Client: The target is acetyl-CoA acetyltransferase from Corynebacterium.

Target sequence: MLTTTSIDPLQRRFGGDIHLPLGFKEEAREMDWELFTTIYSPTPSVRITQLQQWGENFHAELICSSKTHPTRHLHREVRAHGPISACTQFLGDLGRYVEIQSFHQREIFSATVTMLKVRHQYLRKTAWAIGFGANPENSIATAMSCAAERIHS

Starting minibinder: NDFLDYLKRGGSSPFLYKALKQGVNLLFDILKGYGFSHKEQLKIAKRHHIVLKKYIEDNEEEFKKMSDEEQKEVYKKIANETIKKFQKEKAQ

Predicted starting complex, target first:
């Protein structure tokens, strides 16, 4: 390779036209992959997984982790217009509401990556997050779970 | 899903990835006790990660033999040293 550094960890790892959105790229500039994923894809205390849709209903397993209590597995169903709205409701019902400021999604091989900027409902706090999933809706579930962890921790 | 886990972890061994994650998470816990801006925290994290990664790579077998508590003391030492250097630079 003729370049000496990669500015964008996503571009460095996957090449081509795969890259982070501008504001995310500037924050994550020159991070290696391990640092990048640790910061922006943290293990969430409320993890939305196995997101499925039947008509206007969304079902998911919510894995709730705590330092003081055993891990809980919840099954929840909500009526929503789409996977972002469903995940917002799942998180909001557990006190981890986030407001989406920007949304970006790409396909990488047979997986989907979602990159989000969210803000806190009350505080002047924003956070980027990234999540991979086997399909677009579960990539959203992962990214939003990570974003909620970043905003509420 | 093994493929998704590989995408997230990258090329690092499971041990190295877990250790780096633990060290970075401890750094951010420690940083909560300071008044650094978001940009300053990211700058500290980038410097800290270089030092932490080199330490673990150079000392992997010895680090693996440490107890969880001993590993945590290594993480704390590297985090505190990085923060101290940053504070000294900022004060100048």
């Amino acid at each position: 390779m003729l370049t000496t550094t990669s500015i964008d960890p996503l571009q460095r790892r996957f090449g081509g036209d795969i890259h982070l959105p501008l504001g995310f790229k500037e924050e994550a500039r020159e991070m290696d992959w391990e640092l990048f994923t640790t910061i922006y894809s943290p293990t969430p205390s409320v993890r939305i997984t196995q997101l499925q849709q039947w008509g206007e209903n969304f079902h998911a397993e919510l894995i709730c982790s705590s330092k003081t209590h055993p891990t809980r597995h919840l099954h929840r169903e909500v009526r929503a217009h789409g996977p972002i709205s469903a995940c917002t409701q799942f998180l909001g019902d557990l006190g981890r509401y986030v407001e989406i400021q920007s949304f970006h999604q790409r396909e990488i091989f047979s997986a989907t990556v979602t990159m989000l900027k969210v803000r806190h409902q009350y505080l002047r706090k924003t956070a980027w997050a990234i999540g991979f999933g086997a399909n677009p809706e579960n990539s959203i579930a992962t990214a939003m779970s990570c974003a909620a962890e970043r905003i509420h921790s | 899903n093994d493929f998704l886990d590989y995408l997230k972890r990258g090329g690092s061994s499971p041990f190295l990835y877990k250790a780096l994650k633990q060290g970075v998470n401890l750094l951010f816990d420690i940083l909560k006790g300071y008044g650094f801006s978001h940009k300053e925290q990211l700058k500290i994290a980038k410097r800290h990660h270089i030092v932490l990664k080199k330490y673990i790579e150079d000392n992997e077998e010895e680090f693996k033999k440490m107890s969880d508590e001993e590993q945590k003391e290594v993480y704390k030492k590297i985090a505190n040293e990085t923060i101290k250097k940053f504070q000294k630079e900022k004060a100048q």

Consultant: Every structure and binding outcome discussed here is computed rather than measured.

Client: How does L4V+L42E alter the interaction with the target?

Consultant: The predicted interaction is greatly diminished. In the starting design, binder Leu4 in helix 1 rests against target Phe132, Gly133 and Ala134, and Leu42 in helix 3 against target Glu27. The mutant cannot be placed reliably. Valine may reach too little of its patch, or Glu42 may repel Glu27, but the effects are inseparable here. The start remains the running best.

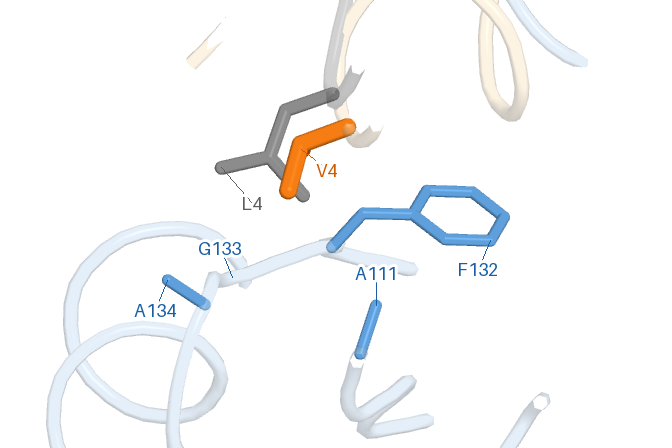
L4V beside target Ala111, Phe132, Gly133 and Ala134, with the old side chain gray, the new one orange and target residues blue. The close-ups each come from a single predicted structure, whose polar contacts are dashed; some don't hold up in repeat predictions, and the text doesn't count them.

Client: How would Y6F change engagement?

Consultant: Predicted engagement is essentially unchanged. Binder residue 6, in helix 1, hydrogen-bonds to target Arg13 through its backbone either way, so the tyrosine hydroxyl appears dispensable. The edit is not kept.

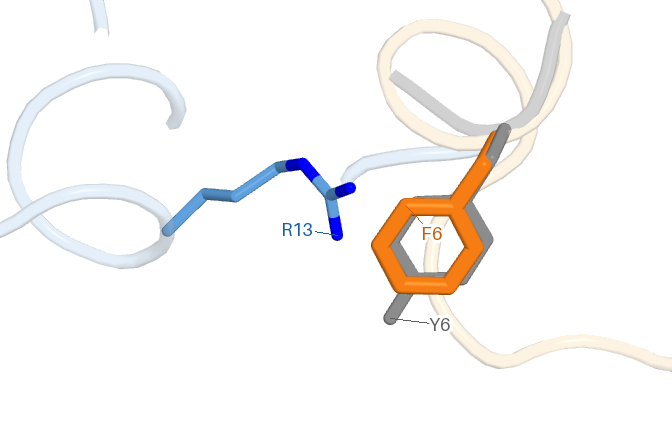
Y6F beside target Arg13.

Client: Does R9N improve recognition of the target?

Consultant: Yes, predicted recognition improves, and this becomes the running best. In helix 1, binder Arg9 only grazes target Trp33, and Asn9 grazes Trp33 and Arg13. Binder Gly10 gains a backbone hydrogen bond to Arg13, while Leu7 loses one to Trp33. Removing a positive charge near Arg13 might help, but this exchange of contacts gives no clear explanation.

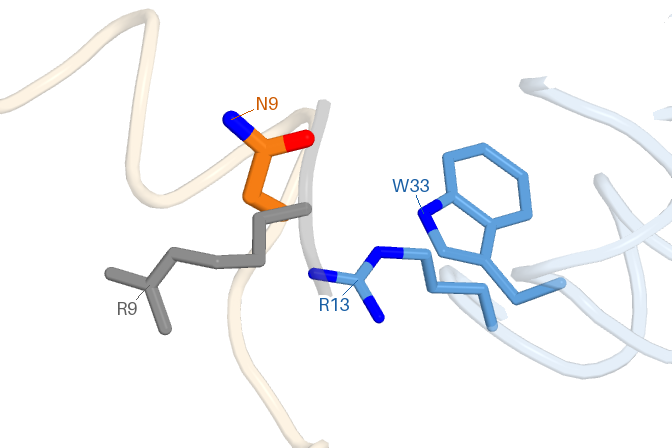
R9N beside target Arg13 and Trp33.

Client: I need a binder at least as good as the running best. Does H48R clear that bar?

Consultant: No, it is predicted to fall short and is dropped. Neither histidine nor arginine at this helix 3 position makes steady contact with the target, so the contacts do not explain the loss.

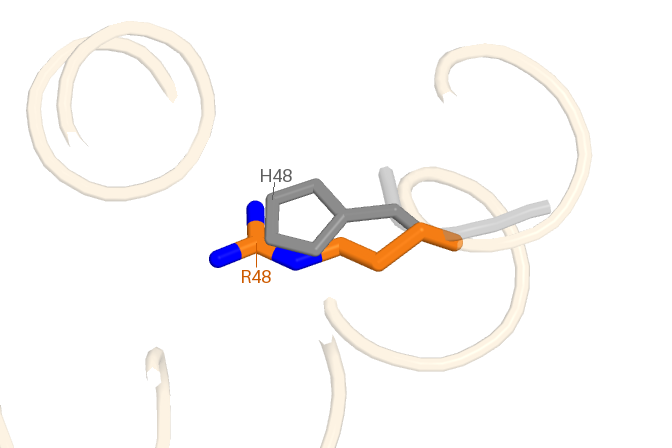
H48R, with no target residue close enough to be drawn.

Client: What is the expected outcome of K8V?

Consultant: Binding is likely comparable to the running best. Binder Lys8, in helix 1, hydrogen-bonds to target Ser41 and, through its backbone, to Trp33. Valine gives up Ser41, keeps the Trp33 bond, adds a backbone bond to Arg13 and leans on Phe132. The new contacts may offset the lost polar ones. Lys8 stays.

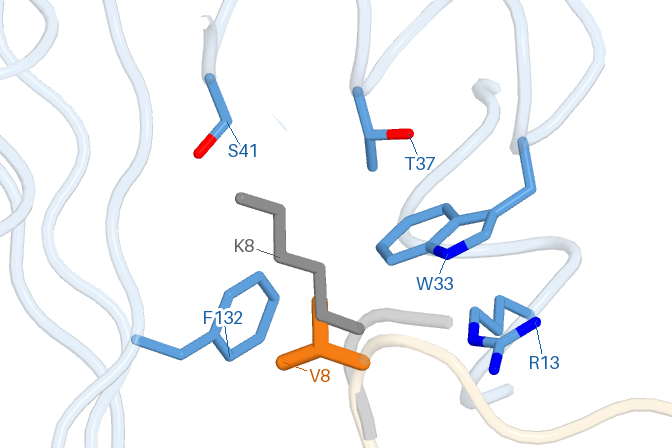
K8V beside target Arg13, Trp33, Thr37, Ser41 and Phe132.

Client: What does K21E+D58E do to the interaction?

Consultant: The modelled interaction is enhanced, and both edits join the running best. In helix 2, binder Lys21 lay against target Thr38, whereas Glu21 hydrogen-bonds to the side chain and backbone of target Thr43. A carboxylate is well suited to accepting such bonds.

Binder Tyr17 also settles against Thr37 and Thr38, and Lys8 against Ser41, while Val24 leaves Leu35 and Thr38, and Gly10 loses its Arg13 bond. Residue 58, in helix 3, has no steady contact either way. Glu21 is the more visible explanation, but the gain belongs to the pair.

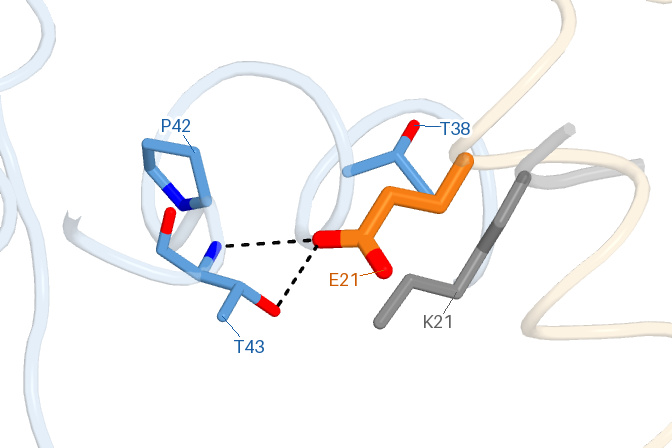
K21E beside target Thr38, Pro42 and Thr43.

Client: How would G10Y+K53S affect engagement?

Consultant: Predicted engagement weakens sharply, leaving no dependable bound structure, and neither edit is kept. Binder Lys53, in helix 3, forms salt bridges with target Asp32 and Glu34, which short, neutral serine cannot reproduce. Gly10 sits in a loop skimming target Arg13 and Trp33, where tyrosine could crowd the interface or strain the turn. Either edit could be responsible.

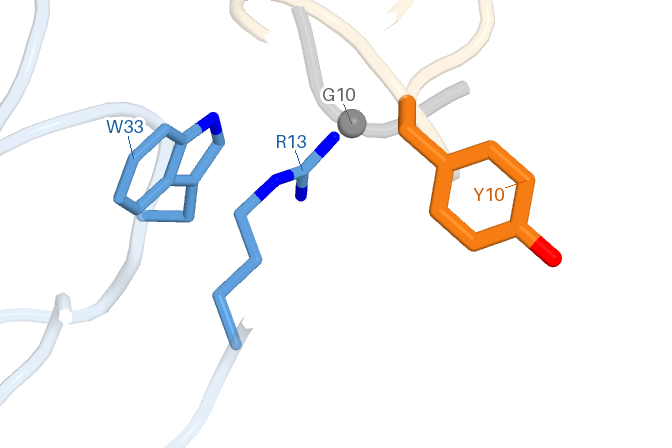
G10Y beside target Arg13 and Trp33.

Client: Does P14A+A45Y give better recognition?

Consultant: No, predicted recognition is far worse, and the binding arrangement becomes uncertain. Binder Ala45, in helix 3, lightly brushes target Leu35 and Ile39, so there may be no room for tyrosine. Pro14 has no steady target contact but could help shape the start of helix 2. The cause is unresolved, and both edits are discarded.

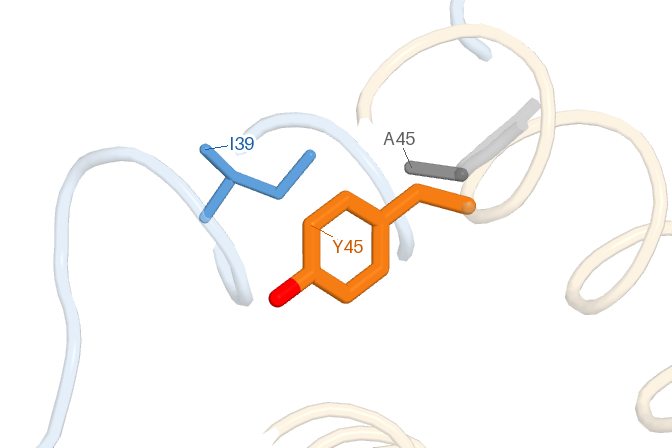
A45Y beside target Ile39.

Client: Does L20Y at least match the running best?

Consultant: No, its predicted binding falls short, so Leu20 stays. Both side chains lie against target Glu34 from helix 2. With tyrosine, however, binder Tyr17 loses its packing against Thr37 and Thr38, and Glu21 its bond to the Thr43 backbone, although Val24 regains Leu35 and Thr38. The larger ring may nudge the helix out of its preferred position.

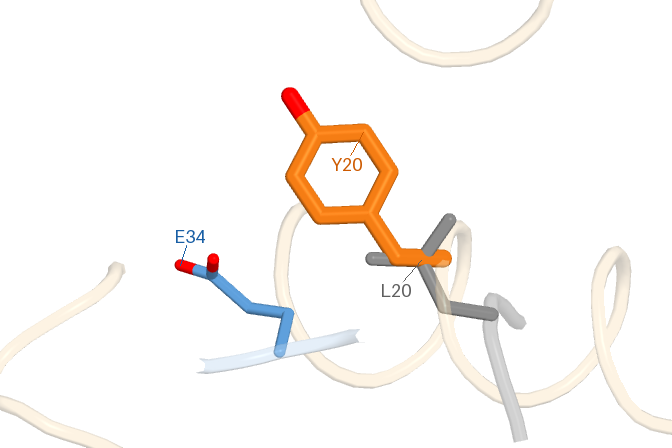
L20Y beside target Glu34.

Client: What should I expect from N9R+G35N?

Consultant: Binding is likely improved, making this the running best. The restored binder Arg9 only brushes target Trp33 and Glu34, and loop residue 35 makes no steady contact as glycine or asparagine. Binder Lys8 gains a backbone hydrogen bond to target Thr37, while Tyr17 loses its packing there.

These small shifts leave the gain largely unexplained. Since removing Arg9 was favored earlier, either its effect depends on the other edits or Asn35 outweighs it.

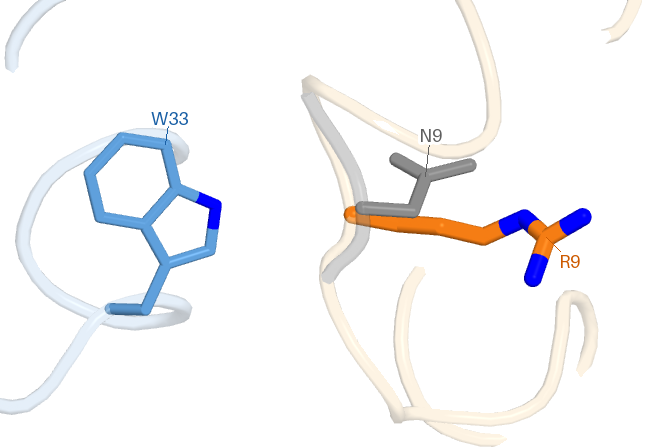
N9R beside target Trp33.

Client: How does K32T+K53R alter the interaction?

Consultant: The computed interaction is much diminished, and the pair is rejected. Binder Arg53 keeps the positive charge but loses the salt bridges to target Asp32 and Glu34. In helix 2, binder Lys32 had grazed target Ser153, while Thr32 meets Phe103 instead. Binder His38 also stops resting against target Glu27. The binder seems to shift, so charge alone at 53 does not secure those bridges in this combination.

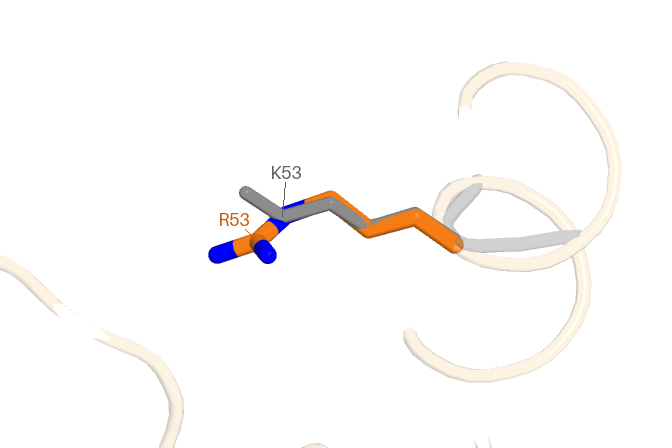
K53R with the old binder laid onto the new pose and no target residue close enough to be drawn.

Client: How would L42N+H49V change engagement?

Consultant: It is predicted to weaken engagement greatly and is not adopted. Binder His49, in helix 3, hydrogen-bonds to target Asp32 and nestles against Asp32, Glu34 and Leu35. Valine, smaller and unable to make that bond, retains only Leu35.

Asn42 replaces leucine's packing against target Glu27 with a bond to its backbone, while binder His38 loses Glu27 and Ser12 loses its packing against Glu34. Helix 3 appears to loosen at both edited positions, so neither can take all the blame.

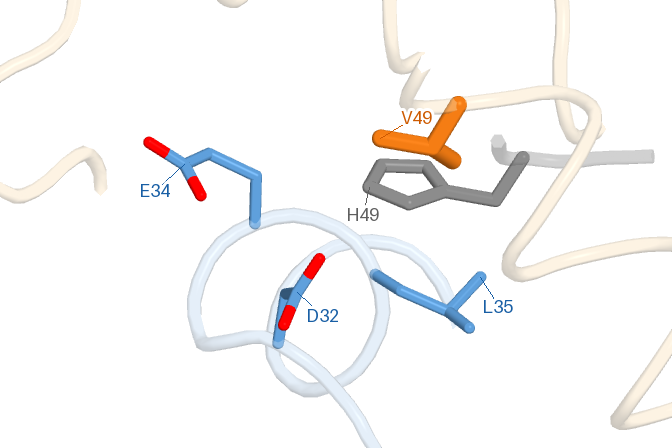
H49V beside target Asp32, Glu34 and Leu35.

Client: Does L4I+Y17Q improve recognition?

Consultant: No, modelled recognition worsens, so neither edit stays. Binder Ile4 preserves leucine's contacts with target Phe132, Gly133 and Ala134. Gln17 loses everything tyrosine provided: packing against Glu34 and Thr38 and a hydrogen bond to Thr37.

Binder Leu7 and Lys8 also lose backbone bonds to Trp33 and Thr37 respectively, despite new packing of Leu7 on Phe109 and Val24 on Thr38. Losing the ring and its hydroxyl is the likelier cause, though it is not isolated.

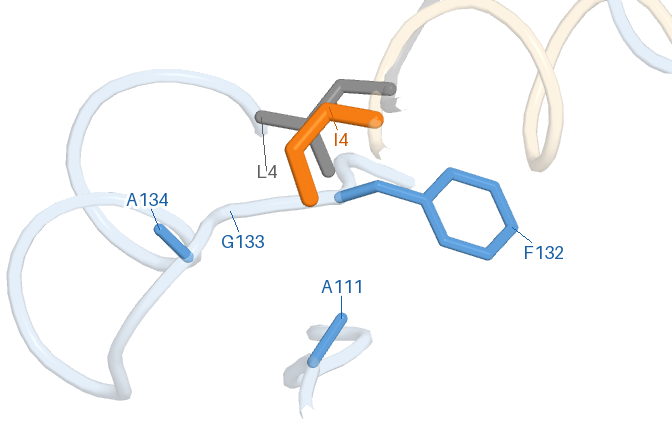
L4I beside target Ala111, Phe132, Gly133 and Ala134.

Client: Is L7F+F28D at least as good as the running best?

Consultant: No, it is expected to bind less well and is set aside. In helix 1, binder Phe7 keeps leucine's backbone bonds and its contacts with target Phe14 and Phe132, and also reaches Ile108 and Ala111. In helix 2, Asp28 gives up phenylalanine's contact with target Ile39. A carboxylate is a poor partner for that nonpolar side chain, which may outweigh any benefit from Phe7, whose separate effect is unknown.

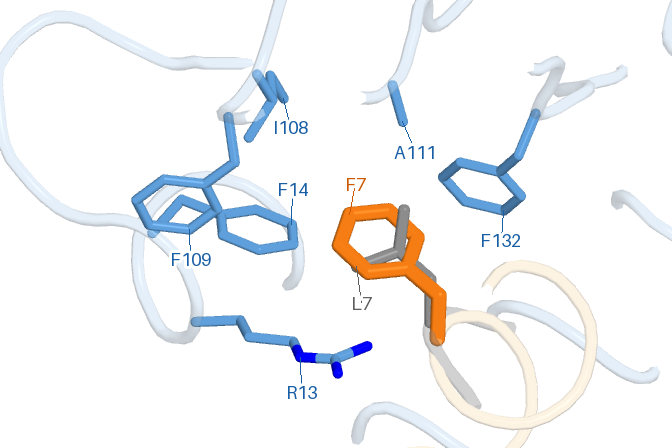
L7F beside target Arg13, Phe14, Ile108, Phe109, Ala111 and Phe132.

Client: What is the expected outcome of K43E+K85E?

Consultant: Binding is likely comparable, and the running best stands. Binder positions 43 and 85, in helices 3 and 4, have no steady target contact before or after, which may be why reversing both charges matters so little.

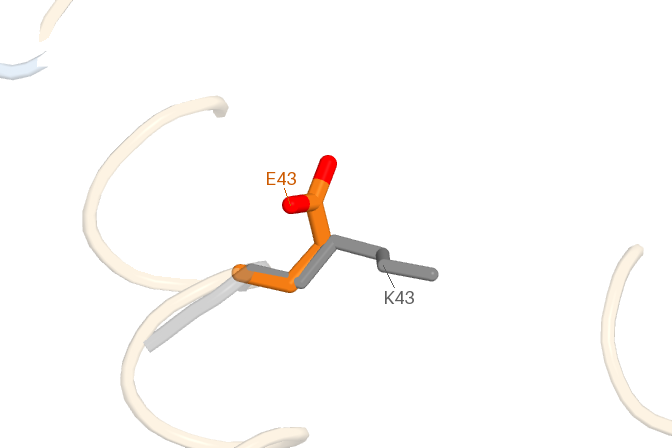
K43E, with no target residue close enough to be drawn.

Client: What does E21T do to the interaction?

Consultant: The predicted interaction is diminished, so Glu21 stays. Binder Thr21 touches and hydrogen-bonds to target Thr38 but gives up Thr43, probably because it is too short. Binder Val24 regains Leu35 and Thr38, while packing is lost between Tyr17 and Thr38, His38 and Glu27, and Lys46 and Leu35. This single edit supports a preference for glutamate's reach to Thr43.

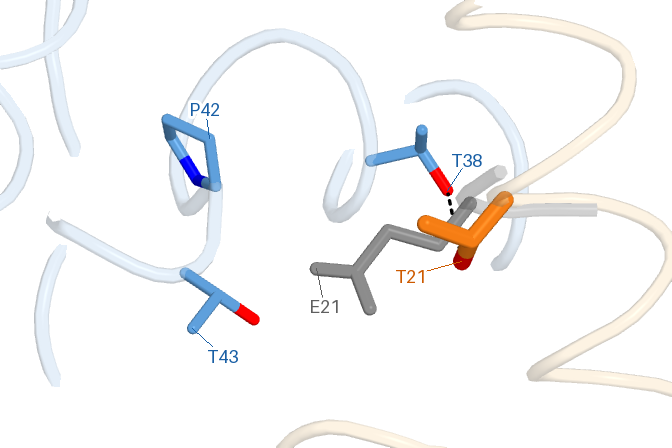
E21T beside target Thr38, Pro42 and Thr43.

Client: How would E21L+K53H change engagement?

Consultant: Predicted engagement weakens severely, and the mutant is dropped. Binder Leu21 lies against target Thr38, as Val24 now does, but its side chain cannot hydrogen-bond to Thr43. His53, shorter than lysine and mostly neutral, only skims target Asp32 and forms no salt bridges. Both polar anchors go together, so their shares of the loss are unknown.

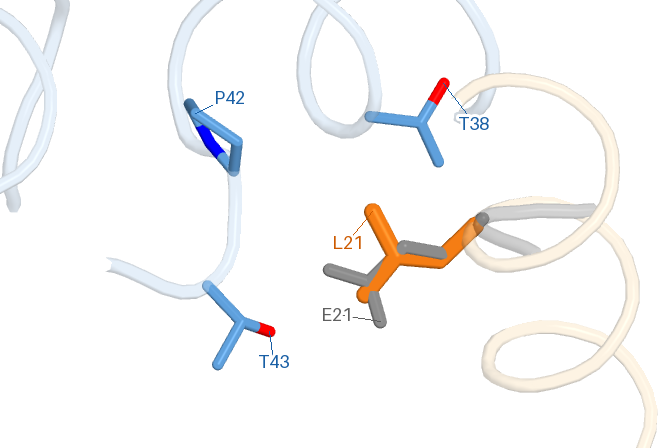
E21L beside target Thr38, Pro42 and Thr43.

Client: Which design is best overall, and what does this target want?

Consultant: The best carries K21E+G35N+D58E, with Arg9 restored. It is predicted to bind far better than the start, through a confidently modelled interface.

Final sequence: NDFLDYLKRGGSSPFLYKALEQGVNLLFDILKGYNFSHKEQLKIAKRHHIVLKKYIEENEEEFKKMSDEEQKEVYKKIANETIKKFQKEKAQ

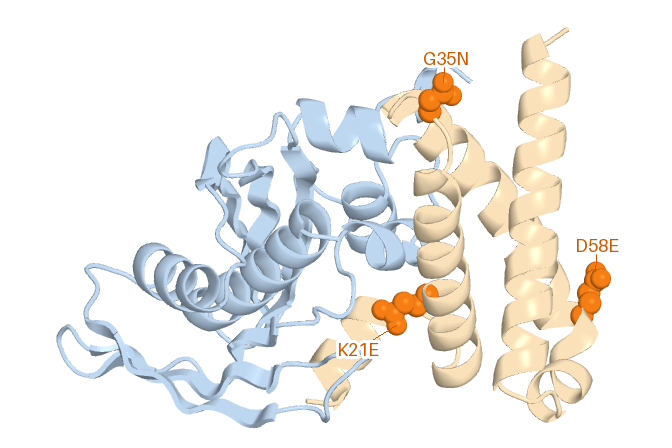
The final complex, with the target pale blue, the binder pale orange and side chains that differ from the start as orange spheres.

The predictions favor nonpolar residues at binder positions 4 and 7, facing the target's Phe14 and Phe132 region, with helix 1 backbone bonds to Arg13, Trp33 and Thr37. In helix 2, they favor Tyr17 against target Thr37 and Thr38, leucine over tyrosine at 20, glutamate at 21 for Thr43, and a hydrophobic residue at 28 for Ile39.

Helix 3 complements the target's acidic residues: His38 and Leu42 meet Glu27, His49 bonds to Asp32, and Lys53 bridges Asp32 and Glu34. Every mutant replacing Lys53 or Leu42 fares far worse in the predictions, though each carries another edit.

The predictions also caution against polar replacements at 28 and 42, valine at 49, and bulky rings at 10 and 45, all on evidence from paired edits, and against arginine at 48. Positions 6, 8, 43 and 85 tolerate the changes tried. Extra contacts do not guarantee better predicted binding, so preserve the existing polar anchors and nonpolar packing first.